# Shaping a nanobody against a snail LicD/FKTN/FKRP protein

The target is a LicD/FKTN/FKRP nucleotidyltransferase domain-containing protein from the snail Pomacea canaliculata, and the sequence may cover just one domain.

Target sequence: MHMKHQPWYSFPSPCHLDSTTESDMVYLVHKIDEVFRELHVPYVLCYGTLWGALRQGAILPWDNNIDVCTLHSEFTKVSFSMVQETFQQHGVTFKGHFGGGEYHLTFNSASGTLHLWTVSADGEFAYPSGWFSSLQRMLGNTQPFVPAHLLEAPLQSILFHGKNMLVPHENIEMLKYLYPDNWWLEVKPPGC

The binder is a nanobody, starting from: EVQLQASGGGFVQPGGSLRLSCAASGYSENMIAIGWFRQAPGKEREFVSAIRVDDPSKTYYADSVKGRFTISRDNSKNTVYLQMNSLRAEDTATYYCAPIESRYSGRGPYLKIYWGQGTQVTVSS

Structure prediction before any mutation:
């Protein structure tokens, strides 16, 4: 089906979230910061959420999922049940996602994904954790690698929806690796 | 969509061996591999092993089973096997065989896995 081979930004979008969903997403992203600071888990905004942070200090109008990243080695210093219970205290559901290297977060109409990253044996790069990402690599599908130092604590912060939130080192550098075909363009859906 | 039938599970002592079978009625055009997966009670389903459809010499293993499990295929019968040796208590799970298809999305190629019925493997003294 040809639509499966087109870039995401070639498809139409409503170009904005309704106000309830936007409020829920802001609550969710702020609670991710609050919980991970409480549990001492270094995280960064990543993927489309990092784009929104760097471009406008806010969630991109067409972005319907909060994306945050952390090192697998840092996340596993705290038990899963502790993370899940701490999120639950703030009304946020936190559970494992298909493939073993991601966790799904929900609050009302908002959704988010925590992406884990494994540092390579030589320490130079990080790649997505979990068996599904590993299986994709083994079967020949391209998967992102990023320089590991971009994700290493202590991390810097920028203002995002009025709160200081953690970001990868070196500004846009991680996004060059995540979006190698178009990181230098401000791509967006038609009419956005 | 193609579903594969896993069989051959059972009860075995630690250090023992068991061979699982995965029978297919046919392959689809998009199927690139057949995989074994497992799910222990209270845990997420995880990858065990895979074998390519186009090249049965290309086999893959999760680190936790590498060296103990061997995947193979009988081309004449469209059957994939998982030979499990040196079994441990942590290998106790429901085992699934599944076709792995390569699909394409706006974000590039991705894998789709089609789940069928599993077979129980219990490793206990």
């Amino acid at each position: 089906m040809h639509m499966k081979h087109q870039p995401w930004y070639s498809f139409p979008s409503p170009c904005h979230l309704d106000s309830t969903t936007e409020s829920d997403m802001v609550y969710l992203v702020h609670k991710i910061d609050e919980v991970f600071r409480e549990l001492h888990v270094p995280y960064v905004l990543c993927y489309g959420t990092l784009w929104g942070a760097l471009r406008q200090g806010a969630i991109l109008p067409w972005d319907n999922n909060i994306d945050v990243c952390t090192l697998h080695s840092e996340f596993t210093k705290v038990s899963f049940s502790m993370v899940q219970e701490t999120f639950q205290q703030h009304g946020v559901t936190f559970k494992g996602h298909f493939g073993g290297g991601e966790y799904h977060l929900t609050f009302n109409s908002a959704s988010g994904t925590l992406h884990l990253w494994t540092v390579s044996a030589d320490g130079e790069f990080a790649y997505p954790s979990g068996w599904f990402s590993s299986l994709q690599r083994m079967l020949g599908n391209t998967q992102p690698f990023v320089p590991a130092h971009l994700l290493e604590a202590p991390l810097q912060s920028i203002l995002f929806h009025g709160k200081n939130m953690l970001v990868p080192h070196e500004n846009i550098e991680m996004l060059k690796y995540l979006y190698p075909d178009n990181w230098w363009l401000e791509v967006k859906p038609p009419g956005c | 969509e193609v579903q594969l039938q896993a069989s051959g599970g059972g009860f075995v002592q630690p250090g023992g061996s068991l061979r699982l079978s995965c029978a297919a009625s046919g392959y689809s055009e998009n199927m690139i591999a057949i995989g074994w997966f497992r799910q222990a009670p209270g845990k997420e389903r995880e990858f065990v092993s895979a074998i390519r459809v186009d090249d049965p010499s290309k086999t893959y293993y999760a680190d936790s089973v590498k060296g103990r499990f061997t995947i193979s295929r009988d081309n004449s019968k469209n059957t994939v096997y998982l030979q499990m040796n040196s079994l441990r208590a942590e290998d106790t799970a429901t085992y699934y065989c599944a076709p792995i298809e390569s699909r394409y999305s706006g974000r590039g190629p991705y894998l789709k896995i089609y789940w069928g019925q599993g077979t129980q493997v219990t490793v206990s003294s």

The site centres on a largely hydrophobic helical stretch of the target, including W131, F132, L135, M138 and L139, with F98 and the N-terminal loop nearby. The nanobody meets it with both framework residues and CDR loops. Numbering is sequential along each chain and follows no antibody scheme.

All structures and binding effects here are computer predictions, not measurements. Each step makes one or more changes to the nanobody and is compared with the incumbent, the best design so far.

## CDR3 and the target helix

Q: In CDR3, Y110 grazes target Q136 and N141, while L111 packs against target F132, L135, Q136 and L139. What does Y110F/L111A do?

A: Computed binding goes down sharply, and no reliable complex emerges. Alanine removes most of a well-used hydrophobic side chain, which is the likelier cause, but the lost tyrosine hydroxyl may also matter.

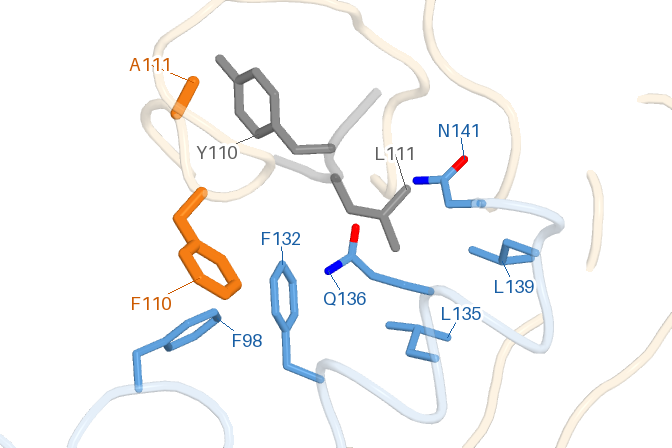
Y110F/L111A on the incumbent's pose near target F132, L135, Q136 and L139, with old side chains gray, new ones orange and target residues blue. Dashes in these pictures mark polar contacts in a single prediction; some don't hold up in repeat predictions, and the text doesn't count them.

Q: I113, further along CDR3, rests on target W131 and F132. How does I113F fare?

A: It is predicted to weaken binding. The phenylalanine reaches target F98, F132 and L135 but leaves W131. In the framework, F37 loses target L135, F47 loses M138, and R45 loses its backbone hydrogen bond to W131. The larger ring seems to find its contacts at its neighbours' expense.

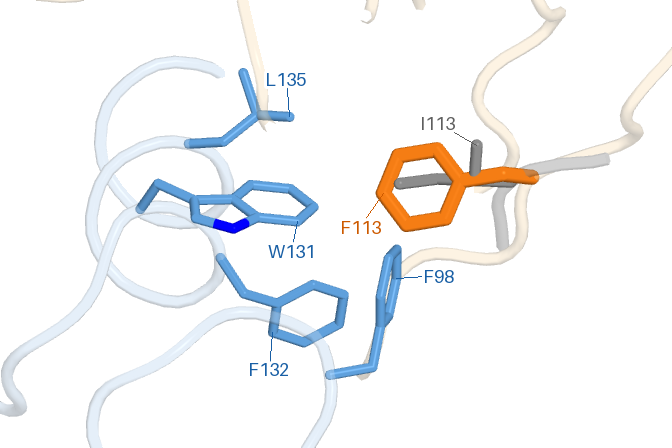
I113F beside target F98, W131, F132 and L135.

Q: A50 in CDR2 only brushes target L135, as Y110 does Q136 and N141. What comes of A50E/Y110L?

A: The pair is predicted to weaken binding greatly, leaving the pose uncertain. Glutamate may put a charge where the hydrophobic helix shields it from water, though its effect cannot be separated from the loss of the tyrosine.

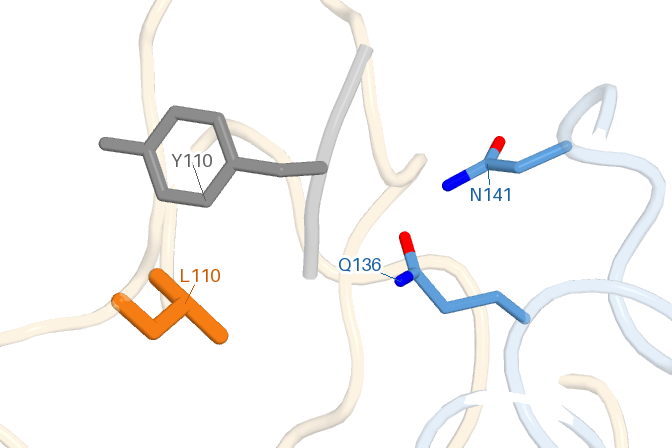
Y110L on the incumbent's pose, with target Q136 and N141.

Q: CDR3's I100 packs against target L139, and I113 against W131 and F132. What happens with I100V/I113L?

A: Computed binding goes far down, with no dependable placement of the nanobody. Valine is a carbon shorter than isoleucine and leucine branches differently, so this packing may depend on shape as well as hydrophobicity.

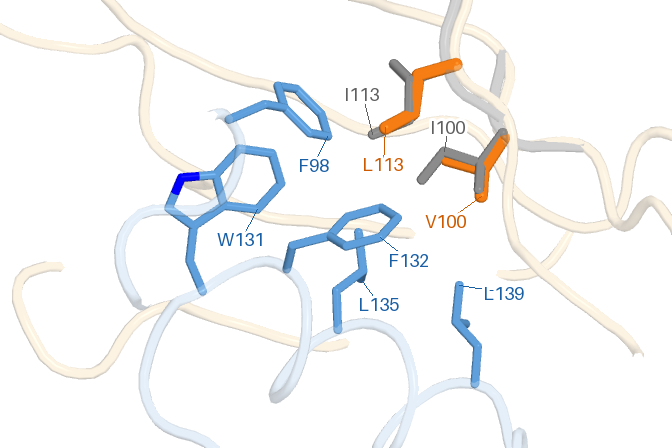
I100V/I113L on the incumbent's pose, with target W131, F132, L135 and L139.

Q: S105 in CDR3 has no lasting contact with the target, while I113 lies on W131 and F132. What about S105N/I113Y?

A: A large drop in computed binding follows, and the pose is unresolved. Since phenylalanine alone at 113 is unfavorable, the similarly bulky tyrosine is the main suspect, although S105N is not tested separately.

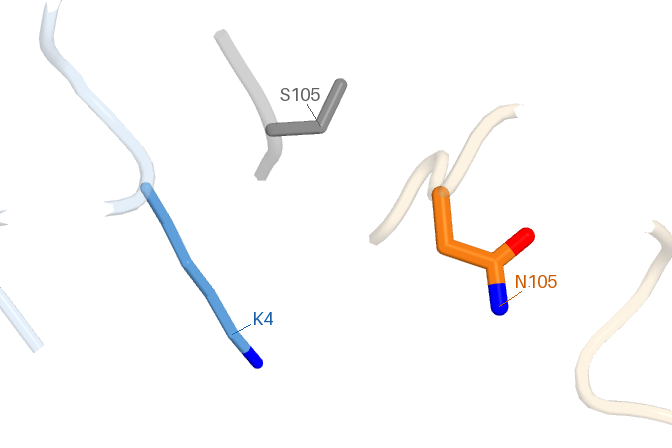
S105N on the incumbent's pose, near target K4.

Q: How does S105H/L111V fare, changing the same free serine along with the leucine on target F132, L135, Q136 and L139?

A: It is predicted to weaken binding severely and yields no trustworthy complex. Valine may be too short to span the surface that leucine covers, or histidine may disturb the loop.

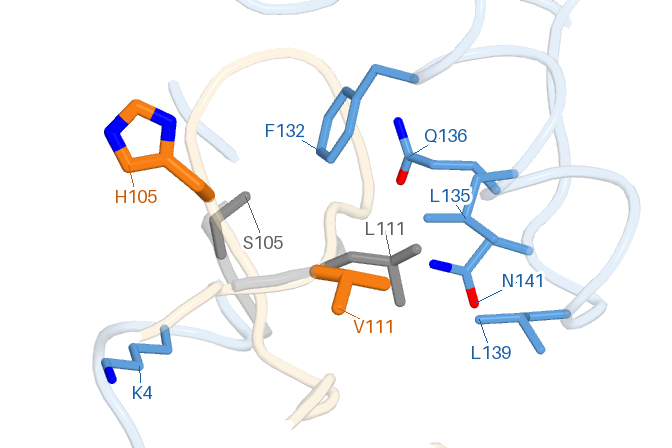
S105H/L111V on the incumbent's pose, with target K4, F132, L135 and L139.

Q: What does I100N do to the isoleucine that touches target L139?

A: This single change sends computed binding steeply down, and the pose becomes uncertain. Asparagine is roughly similar in size but polar, and a leucine surface offers its amide no hydrogen bonds. Position 100 appears to need a nonpolar side chain.

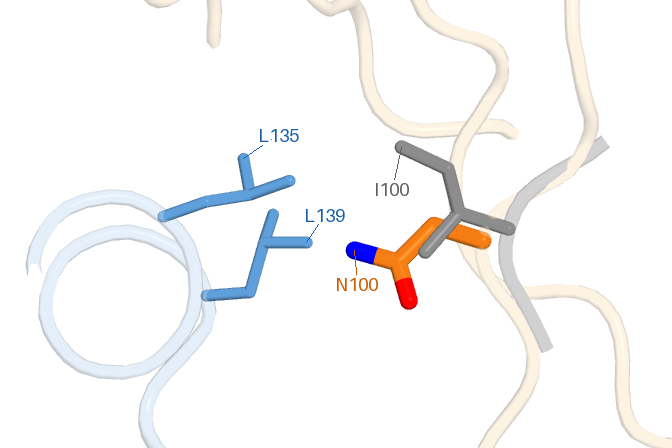
I100N on the incumbent's pose, with target L135 and L139.

Q: What if L111Y puts tyrosine in place of the leucine against target F132, L135, Q136 and L139?

A: Computed binding goes down by a wide margin, with no convincing pose. A long, rigid ring probably fits poorly where the compact leucine sits.

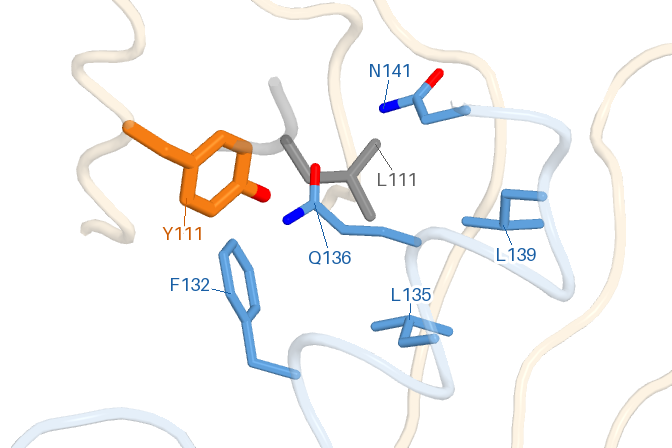
L111Y on the incumbent's pose, with target F132, L135, Q136 and L139.

## The CDR loops around target L139 and the N-terminus

Q: A33 in CDR1 touches target L139, and R52 in CDR2 hydrogen-bonds to that residue's backbone. What follows from A33N/R52Q?

A: Together they are predicted to weaken binding heavily, and no reliable pose remains. Glutamine may fall short of the backbone that arginine reaches, and asparagine brings polarity to a hydrophobic contact. Either could be responsible.

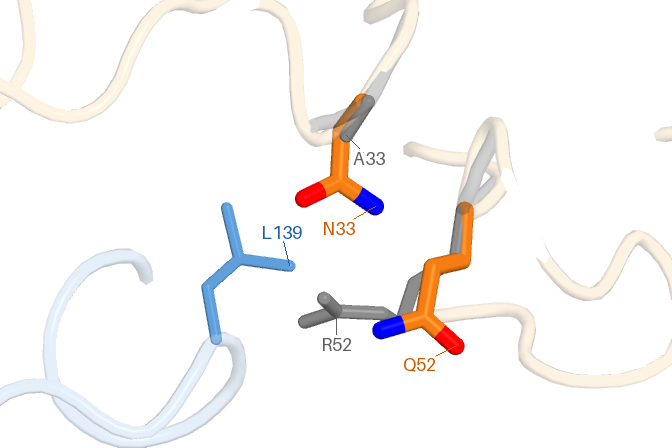
A33N/R52Q on the incumbent's pose, with target L139.

Q: A33 sits against target L139, and G106 in CDR3 just skims target W8. How does A33Y/G106F turn out?

A: Computed binding goes down drastically, and the nanobody cannot be placed with confidence. Tyrosine may crowd the helix, or replacing glycine may restrict a turn that CDR3 needs.

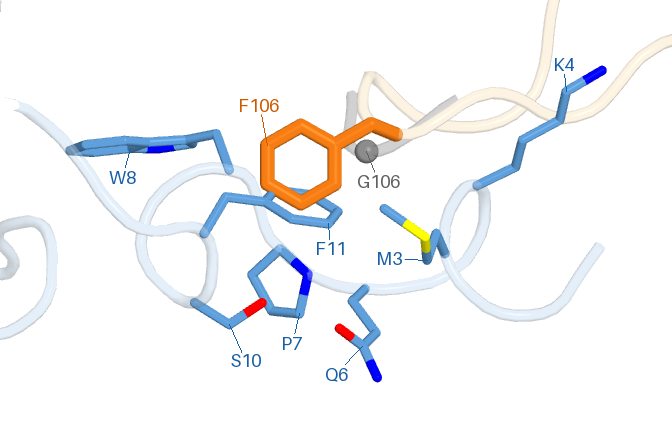
G106F on the incumbent's pose, near target K4, Q6 and W8.

Q: Y104 in CDR3 lies against target K4 and H5, and I113 against W131 and F132. What is the effect of Y104N/I113V?

A: The result is a major fall in computed binding, without a settled pose. Both side chains shrink, so packing may be lost at the target's N-terminus, at its helix or at both.

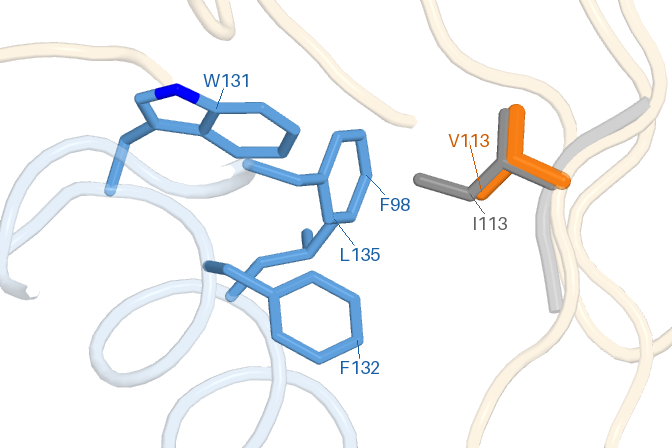
I113V on the incumbent's pose, with target F98, W131, F132 and L135.

Q: L111F offers target F132, L135, Q136 and L139 a ring with no hydroxyl in place of leucine. How does it do?

A: It is predicted to weaken binding greatly, again with no credible complex. Phenylalanine and tyrosine fare alike, which points to the ring's size or shape as the problem in this pose.

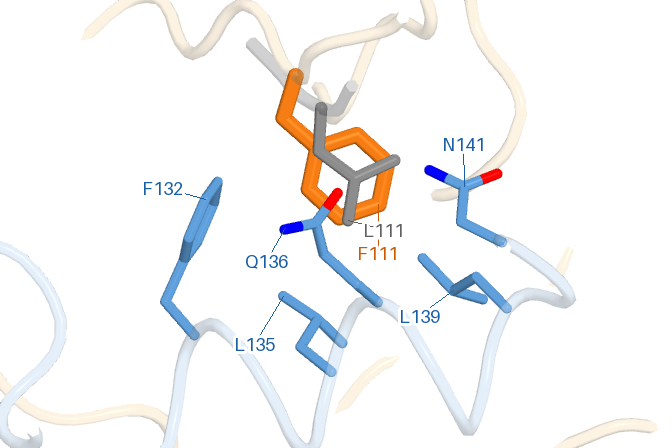
L111F on the incumbent's pose, with target F132, L135, Q136 and L139.

Q: What does A33V do to the alanine touching target L139?

A: It is predicted to strengthen binding, and the variant becomes the incumbent. Valine packs against target M138 as well as L139, and the pose shifts. Nanobody F37 gains target F98, A50 settles against L135, and R52 gains a hydrogen bond to the M138 backbone. Meanwhile F37 and F47 leave L135, and R45 loses its bond to W131.

A modest nonpolar addition seems to suit a spot where polar asparagine and bulky tyrosine may not, though both of those came with a second change.

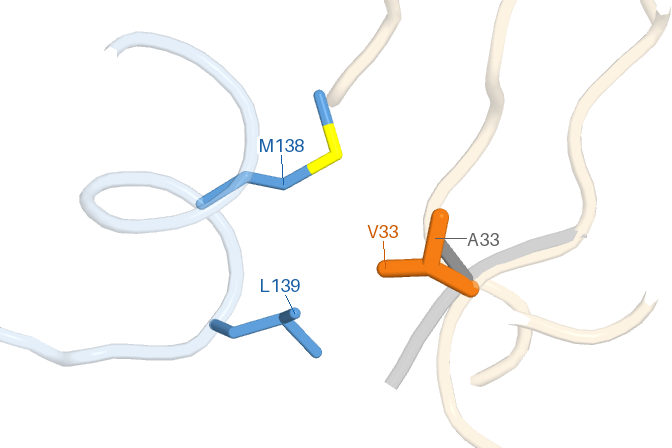
A33V with target M138 and L139, the earlier binder laid onto the variant's pose.

## CDR2 and CDR3 along the helix

Q: With V33 in place, D54 in CDR2 makes no steady contact, and P109 in CDR3 lightly touches target Q136. What does D54K/P109S bring?

A: Computed binding goes down a long way. S109 forms a hydrogen bond to target Q136, K54 stays clear of the target, and F37 loses target F98. These contacts do not explain so large a drop. Losing proline's rigidity or reversing the charge at 54 might.

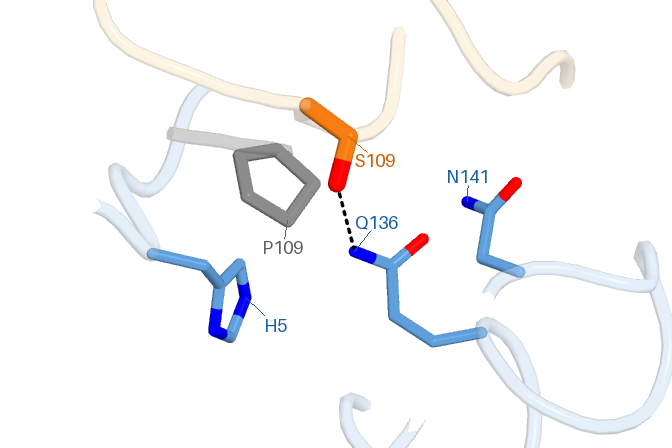
P109S near target H5, Q136 and N141.

Q: A50 now packs against target L135, and G106 grazes target Q6. How does A50M/G106S compare?

A: Computed binding goes up, and both changes join V33 in the new incumbent. M50 stretches across target W131, S134, L135 and M138, while S106 makes no steady contact. I100 gains target W131 and L135, and I113 gains F98. V33 and S102 both leave target L139, and S102 loses a hydrogen bond to N141.

Methionine is the likelier contributor, since its flexible, uncharged chain can follow the helix surface without the penalty of burying a glutamate. No variant separates it from G106S, however.

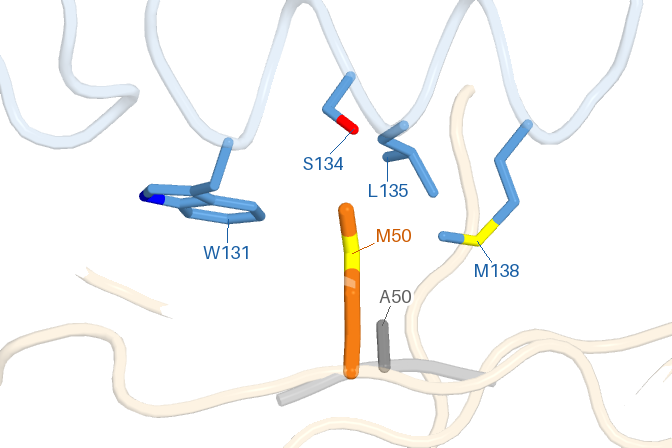
A50M with target W131, S134, L135 and M138.

Q: In this incumbent's CDR3, S102 hydrogen-bonds to target Q136 and P109 rests on target F132. What happens with S102Y/P109L?

A: The pair is predicted to weaken binding substantially. The pose shifts, and L109 loses steady contact with the target. Y102 packs against target M3, Q136 and L139 and hydrogen-bonds to Q136 and N141, so added contacts are no guarantee of a gain. Both steps that replace P109 fare badly, suggesting that it holds the loop in shape, but neither isolates it.

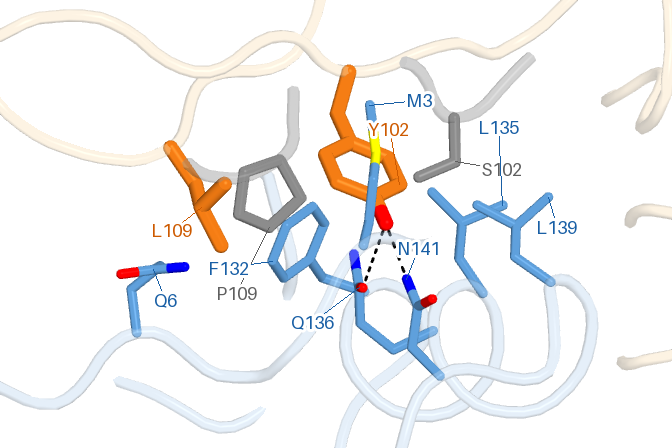
S102Y/P109L with target M3, F132, Q136, L139 and N141.

Q: I51 in CDR2 has no regular target contact, and I100 now packs against target W131 and L135. What does I51V/I100V do?

A: Computed binding goes down. V51 remains out of contact and V100 only brushes W131 and L135, although framework W115 picks up target F98. The shorter reach at 100 is a plausible cause, but I51V could also alter the nanobody's own packing.

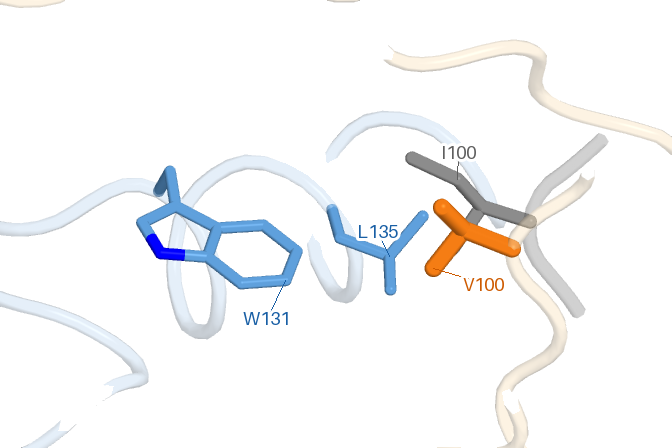
I100V with target W131 and L135.

Q: L111 now lies against target F98, W131 and F132. What about L111I?

A: Computed binding is essentially unchanged, and the incumbent stays. Isoleucine keeps W131 and F132, loses F98 and makes a backbone-to-backbone hydrogen bond with target M1. An aliphatic side chain of the same size seems acceptable in this pose.

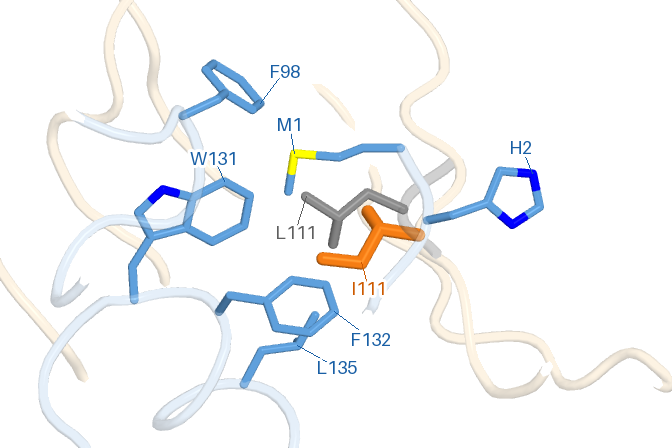
L111I with target M1, F98, W131 and F132.

## The whole interface

The best design carries A33V/A50M/G106S. Its computed binding is far stronger than the starting design's, and its interface is predicted with confidence.

Final sequence: EVQLQASGGGFVQPGGSLRLSCAASGYSENMIVIGWFRQAPGKEREFVSMIRVDDPSKTYYADSVKGRFTISRDNSKNTVYLQMNSLRAEDTATYYCAPIESRYSSRGPYLKIYWGQGTQVTVSS

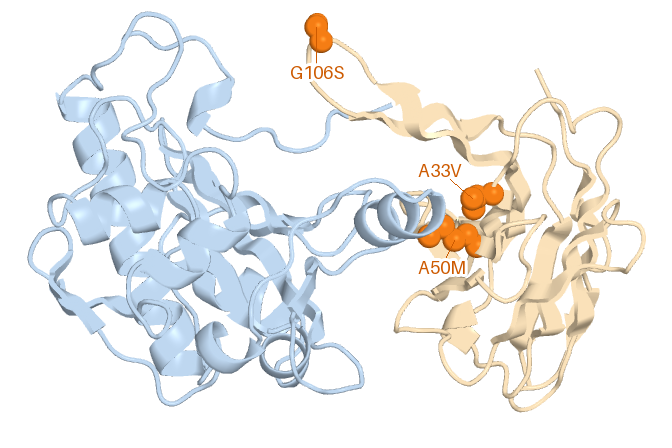
The final complex, with the target pale blue, the nanobody pale orange and side chains that differ from the start as orange spheres.

The predictions favor close nonpolar packing on the target helix. On the nanobody, that means a compact valine at 33 against target L135, a long, flexible methionine at 50 across W131, S134, L135 and M138, and isoleucine at 100 against W131 and L135. Leucine or isoleucine suits 111, on target W131 and F132, and isoleucine suits 113, on F98. Framework aromatics F37, F47 and Y60 gather around target W131, while P109 covers F132.

Polar residues secure the edges of the modelled interface. Nanobody R52 hydrogen-bonds to the backbone of target M138, D63 to H72, S102 to Q136 and Y104 to N141, and R107 makes a backbone hydrogen bond with Q6.

The clearest things to avoid are aromatic rings at 111 or 113 and polar asparagine at 100, each predicted to weaken binding on its own. Paired changes also argue, less firmly, against shortening 100, 111 or 113, putting a charge at 50, placing polar or bulky residues at 33, and replacing R52, P109 or Y110.